Researcher: Which surface of the target does the binder cover?

Modeller: It covers a patch of helices and loops on ClpC1, the ATP-binding subunit of the Clp protease from Posidoniimonas polymericola. Exposed leucines lie between an arginine-bearing helix and the helix near the end of the chain, with a tyrosine-bearing loop at one edge. All structures here are computed, and each change in binding is a prediction of how well the interface forms, not a measurement.

Researcher: The target sequence is MVKPEKMTDRSRRVLAMAGEEANARGADAVEPQHLLLGLLRDQGLAQCALGNAAGLDYEKYSATLPHPNDQGGPQRELPFSEQSQSALDAAIEELSPLGHNYVGTEHLLLGLARESGGAESLDLASLGTSFSEIRAEVYGILGHDVPQ

The starting design, a 93-residue minibinder, is MSEESKKKVKEVLEKLEEFKKEKEEKNGFVDEDDLLDFLLKLVPKISLEEQKELAKELYKLGYKLLSQTVFKRMVKKAGKSITYEEFKKEMKN

Structure prediction before any mutation:
Amino acid sequence: MVKPEKMTDRSRRVLAMAGEEANARGADAVEPQHLLLGLLRDQGLAQCALGNAAGLDYEKYSATLPHPNDQGGPQRELPFSEQSQSALDAAIEELSPLGHNYVGTEHLLLGLARESGGAESLDLASLGTSFSEIRAEVYGILGHDVPQ
Amino acid sequence: MSEESKKKVKEVLEKLEEFKKEKEEKNGFVDEDDLLDFLLKLVPKISLEEQKELAKELYKLGYKLLSQTVFKRMVKKAGKSITYEEFKKEMKN
Repeated sequence: MVKPEKMTDRSRRVLAMAGEEANARGADAVEPQHLLLGLLRDQGLAQCALGNAAGLDYEKYSATLPHPNDQGGPQRELPFSEQSQSALDAAIEELSPLGHNYVGTEHLLLGLARESGGAESLDLASLGTSFSEIRAEVYGILGHDVPQ
Repeated sequence: MSEESKKKVKEVLEKLEEFKKEKEEKNGFVDEDDLLDFLLKLVPKISLEEQKELAKELYKLGYKLLSQTVFKRMVKKAGKSITYEEFKKEMKN
């Protein structure tokens, strides 16, 4: 398995925030919904694309989830679930069509959206969007043509 | 808009382009989020009217993330909000 050499600082922060969201909810692993919350907390490209495609922001999405029952404890180091790992692997695959040599928040979003549409672990349709719509927004923001 | 205001908008765009070139040379890529972070340090230093013009110029140049973020920030300071469709209409005026 070939891994990219560079994950941007913002992408690392997104993953850390996903861990915080999982901890706040007492989860045993970082799940796709926690990755999405992390992306929505980041005030950049991924959050913009989600807003454009689905009208989502952190407050709207978090309101659809069970309230956190954070007991005020410190963050535990949590593994990524199988579905979250699949999303991260897919993010790496999204570098090539864009001609990128780094993993940015846009790739994390694309990987998450790609794996969620097929596995139903994160129901994009219930959020009013799809992988195709999110991909179109990301590519449009970056100024790239969407591959056929 | 005054000549001084037009000059301020032009100067911001020139600084953004210099930053972009510097990042390309250093890293071999330009992260759109880095461009946004850089730009947002400059935006508070210009007027709301200048921010509006900056957003329009950014849109014309293809910097869609930067344009949308600057414009939304500007209208929020006026106590308003804007939909994505309304933003797109404003940029095409």

What happens with binder Glu32 to Ile, in helix 2?

Modeller: That is expected to help, and it becomes the best design so far. Both side chains rest against target Leu45, but isoleucine offers it a hydrocarbon surface without a charge, probably a better match. Binder Asp33 also gains contact with target Gly44, and binder Leu65 with target Ile141.

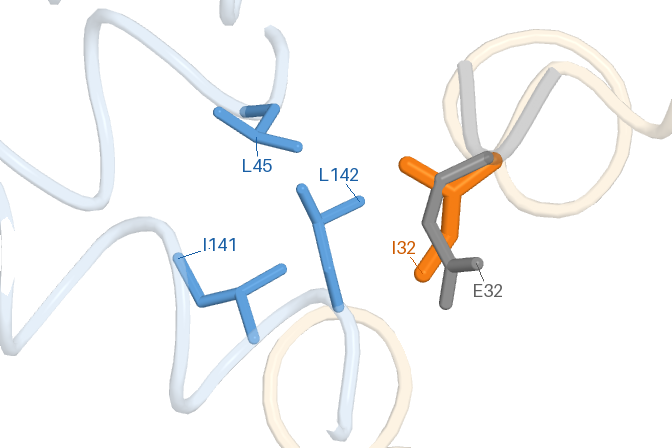
Glu32 to Ile near target Leu45, Ile141 and Leu142, with the old side chain gray, the new one orange and target residues blue. Dashes in these pictures mark polar contacts in a single prediction; only those that persist from model to model count as bonds in the text.

Researcher: And binder Lys64 to Glu, in helix 4?

Modeller: It is expected to hurt badly, so lysine stays. Lys64 only grazes target Gly140, yet the mutant has no reliable placement on the target. Reversing the charge near acidic target residues may be unfavorable, but that faint contact does not explain the loss.

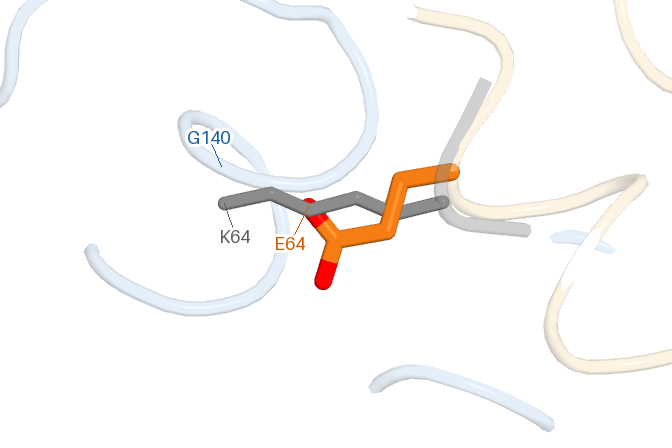
Lys64 to Glu, with target Gly140.

Researcher: What about binder Leu36 to Tyr, in helix 2?

Modeller: This replacement is expected to hurt a great deal and is dropped. Leucine lightly brushes target Gln43 and Gly44, while with tyrosine the binding position becomes uncertain. There may be too little room for an aromatic ring beside that loop.

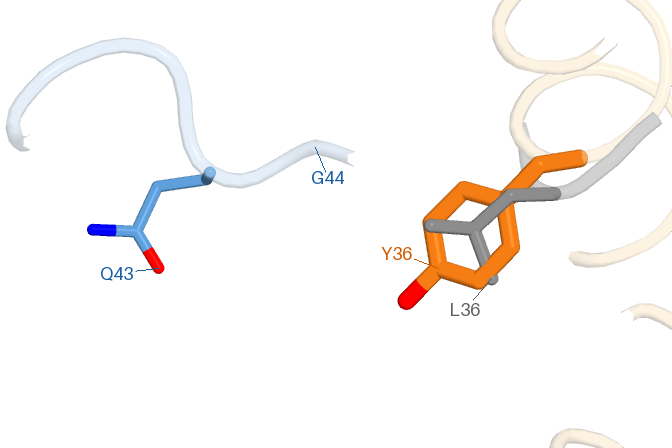
Leu36 to Tyr, with target Gln43 and Gly44.

Researcher: How does binder Lys20 to Ile, in helix 1, fare?

Modeller: We expect it to hurt severely, and Lys20 remains. The lysine has no consistent contact with the target, but the mutant lacks a dependable docked arrangement. The contacts offer no explanation, though an effect on the binder's own fold is possible.

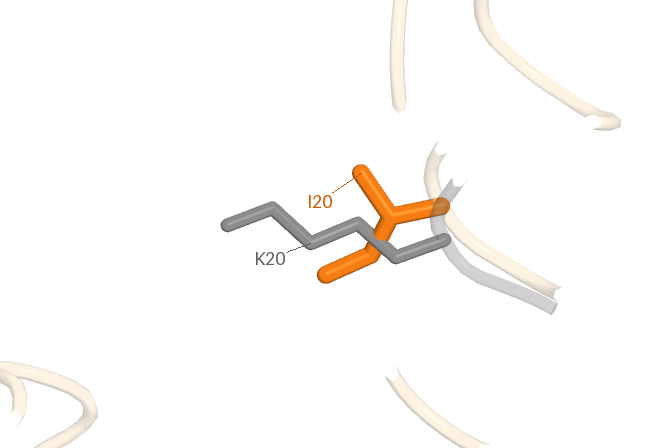
Lys20 to Ile, with no target residue close enough to draw.

Researcher: What does Phe29 to Met do, in the binder loop before helix 2?

Modeller: It is expected to help and joins Ile32 in the best design so far. Phenylalanine lies against target Tyr102, whereas methionine reaches both Tyr102 and His100, perhaps because its flexible chain follows that loop more easily.

The binder also shifts. Its Val30 now meets target Val146, its Asp31 meets Tyr102, and its Ile32 meets Leu142. Binder Asp31 and Asp33 move away from the like charges of target Glu106 and Asp42, respectively, although Asp33 gives up a salt bridge to target Arg10. The benefit may come from this whole rearrangement.

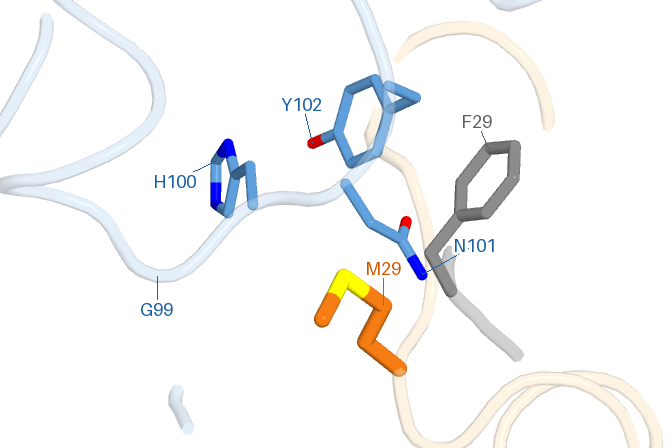
Phe29 to Met, with target Gly99, His100, Asn101 and Tyr102.

Researcher: From there, what about binder Lys64 to Val?

Modeller: Valine is expected to hurt heavily and is not kept. Lys64 by now forms a salt bridge with target Glu137, lies against Ile141 and His144, and hydrogen bonds through its backbone to Asp145. The mutant has no convincing placement, possibly because valine has neither the reach nor the charge of lysine.

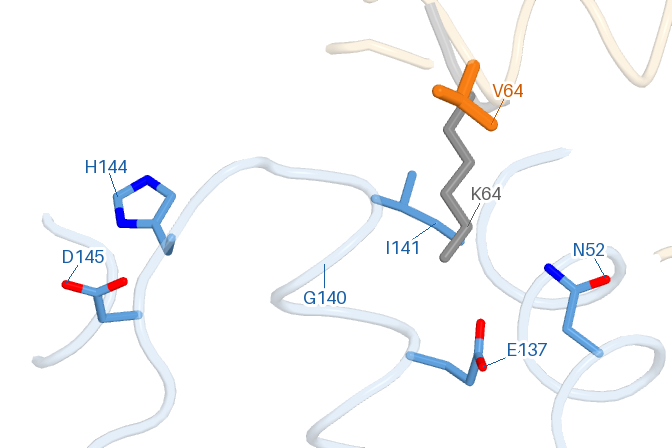
Lys64 to Val, with target residues including Glu137, Ile141, His144 and Asp145.

Researcher: And Val30 to Tyr, in the binder loop?

Modeller: That mutant is expected to hurt binding substantially, so valine stays. Val30 sits against target Val146, while tyrosine only skims target Tyr102. Binder Ile32 loses Val146 too, and binder Asp33 loses its packing and hydrogen bond with target Thr8. The Asp33 salt bridge to Arg10 returns, but so do the close approaches to target Glu106 and Asp42. The bulky ring seems to undo much of the earlier shift.

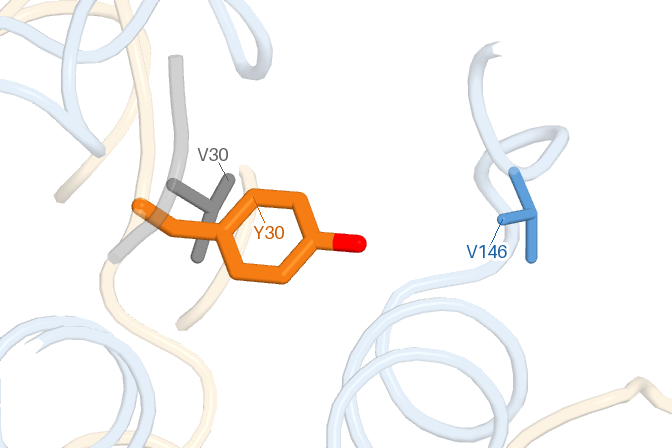
Val30 to Tyr, with target Val146.

Researcher: What comes of binder Asp37 to Asn, in helix 2?

Modeller: It should hurt considerably, by prediction, and is set aside. Aspartate lies against target Arg10 and forms a salt bridge with it, whereas the asparagine mutant finds no trustworthy position. The two side chains are similar in size, which suggests that the negative charge matters.

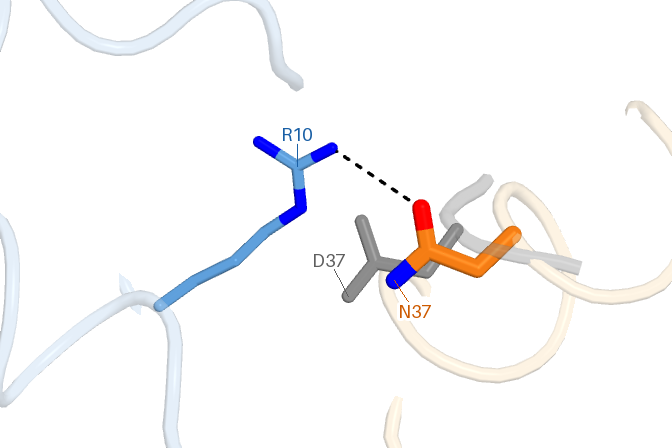
Asp37 to Asn, with target Arg10.

Researcher: How about binder Lys64 to Trp?

Modeller: Tryptophan is expected to hurt greatly, and lysine is retained. In place of the salt bridge to target Glu137 and the contacts with Ile141, His144 and Asp145, there is no well-defined complex. A large, rigid ring apparently cannot stand in for a slender, positively charged chain.

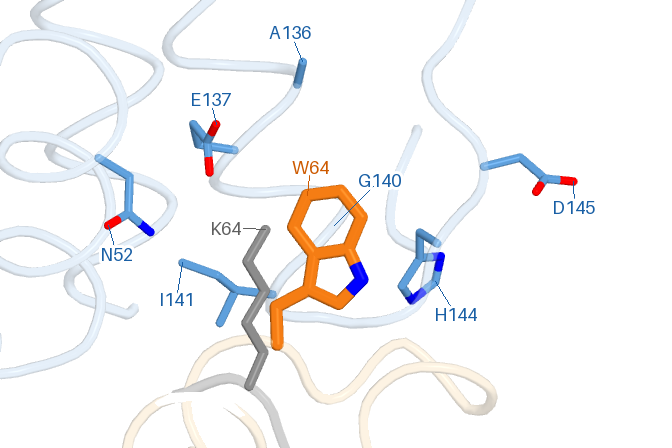
Lys64 to Trp, with target residues including Glu137, Ile141, His144 and Asp145.

Researcher: What is the effect of binder Ile32 to Lys?

Modeller: The change is expected to hurt sharply, so Ile32 stays. Isoleucine nestles among target Leu45, Leu142, Asp145 and Val146, and with lysine the docking becomes unreliable. Since isoleucine also outperforms glutamate, this mostly nonpolar pocket seems to disfavor a charge of either sign.

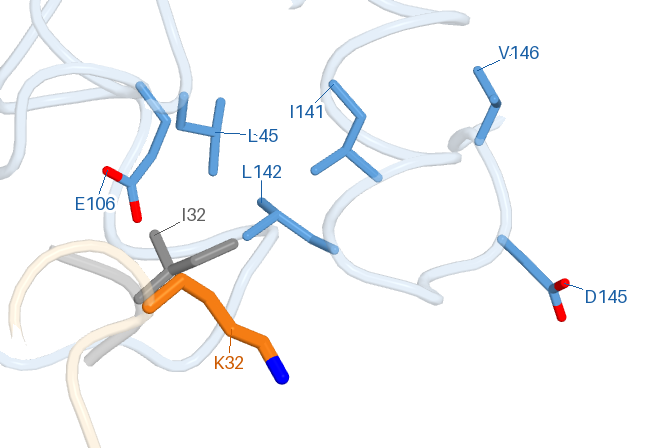
Ile32 to Lys, with target residues including Leu45, Leu142, Asp145 and Val146.

Researcher: And binder Tyr84 to Ser, in helix 5?

Modeller: Serine is expected to help, and it is carried forward with Met29 and Ile32. Tyrosine leans on target Asn52, while serine hydrogen bonds to it, so a small polar group may suit this amide better.

Elsewhere, binder Asn27 gains a backbone hydrogen bond to target Asn101, and binder Asp31 touches target Thr8. On the other hand, binder Asp37 nears the like charge of target Asp9, binder Gln68 loses target Cys48, and binder Lys64 loses both Ile141 and its salt bridge to Glu137. The new hydrogen bond at Ser84 is thus only part of the change.

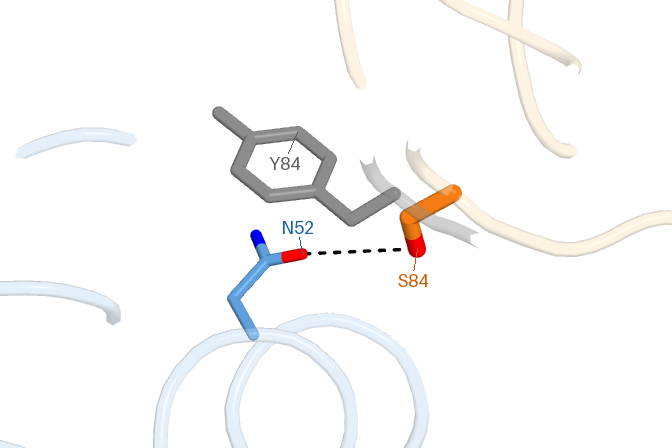
Tyr84 to Ser, with target Asn52.

Researcher: With Ser84 in place, how does binder Lys64 to Val fare?

Modeller: Again it is expected to hurt badly and is left out. Lysine here touches target His144 and keeps its backbone hydrogen bond to Asp145, and valine leaves the placement uncertain. The Glu137 salt bridge is already absent, so it cannot be the whole reason lysine is favored. Valine's branched shape might disturb the backbone at the start of helix 4, but the contacts do not settle this.

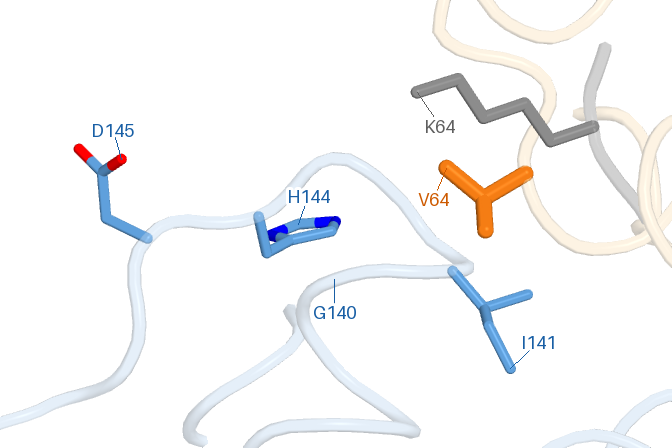
Lys64 to Val, with target Gly140, Ile141, His144 and Asp145.

Researcher: What about Asp31 to Ser, in the binder loop?

Modeller: This one is expected to help and enters the best design so far. Aspartate touches target Thr8 and Tyr102, and serine keeps only Tyr102. Losing a contact does not explain a gain, but shedding negative charge in the neighborhood of target Glu106 plausibly does.

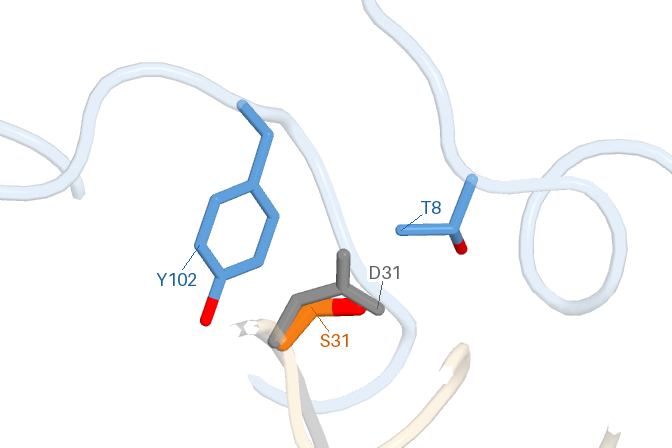
Asp31 to Ser, with target Thr8 and Tyr102.

Researcher: And Gly62 to Ala, in the binder loop before helix 4?

Modeller: Alanine is expected to hurt markedly, so glycine remains. Gly62 just brushes target His144 and Asp145, while alanine has no lasting contact. Binder Ile32 also loses target Leu45, Asp145 and Val146. The turn may need a backbone shape that glycine adopts more readily, and altering it could unseat the interface.

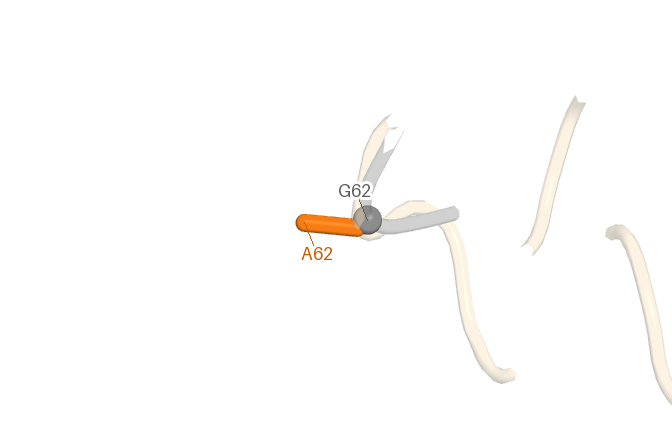
Gly62 to Ala, with no target residue close enough to draw.

Researcher: What does binder Asp37 to Pro do?

Modeller: It is expected to hurt enormously and is not adopted. Despite the nearby target Asp9, Asp37 now forms salt bridges with both Arg10 and Arg13, and the proline mutant has no credible bound position. Like asparagine, proline removes the charge, and it may also distort helix 2.

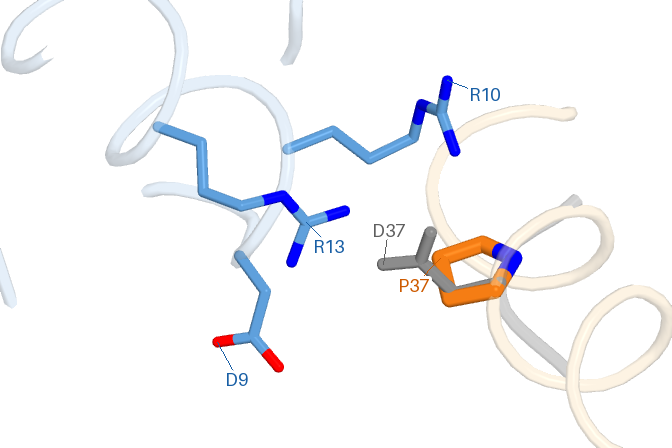
Asp37 to Pro, with the mutant laid onto the earlier design's pose beside target Asp9, Arg10 and Arg13.

Researcher: Which design is best overall?

Modeller: The one combining Phe29 to Met, Asp31 to Ser, Glu32 to Ile and Tyr84 to Ser. It is predicted to bind far better than the start, with a confidently modelled interface.

Its sequence is MSEESKKKVKEVLEKLEEFKKEKEEKNGMVSIDDLLDFLLKLVPKISLEEQKELAKELYKLGYKLLSQTVFKRMVKKAGKSITSEEFKKEMKN

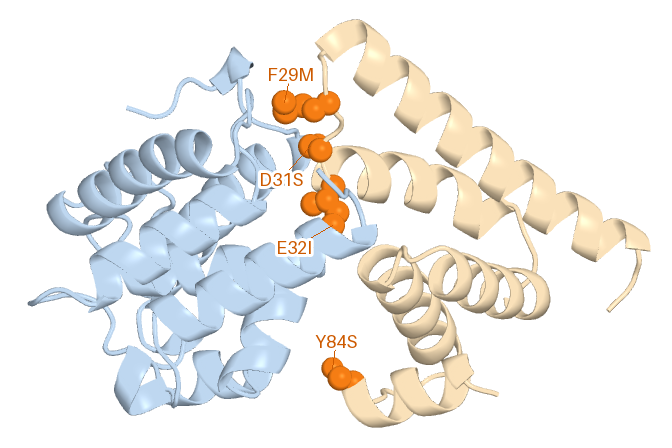
The final complex, with the target pale blue, the binder pale orange and the side chains that differ from the start as orange spheres.

Researcher: So what does this target want from a binder?

Modeller: The predictions favor a nonpolar center, with binder Ile32 against target Leu45, Leu142 and Val146, and binder Leu65 against Leu45, Cys48 and Ile141. Beside it, they favor a negative charge at binder position 37 facing target Arg10 and Arg13, while binder Asp33 hydrogen bonds to target Thr8 and Thr105. The backbone of binder residues 64 to 66 holds target Asp145, and lysine is preferred to every replacement tried at 64.

At the edges, they favor flexible Met29 and small, neutral Ser31 along the target's Tyr102 loop, and Ser84 opposite target Asn52. They disfavor a charge at binder position 32, tyrosine at 30 or 36, and loss of the charge at 37. Binder Gly62 and Lys20 also appear worth keeping, even though they make little or no contact with the target.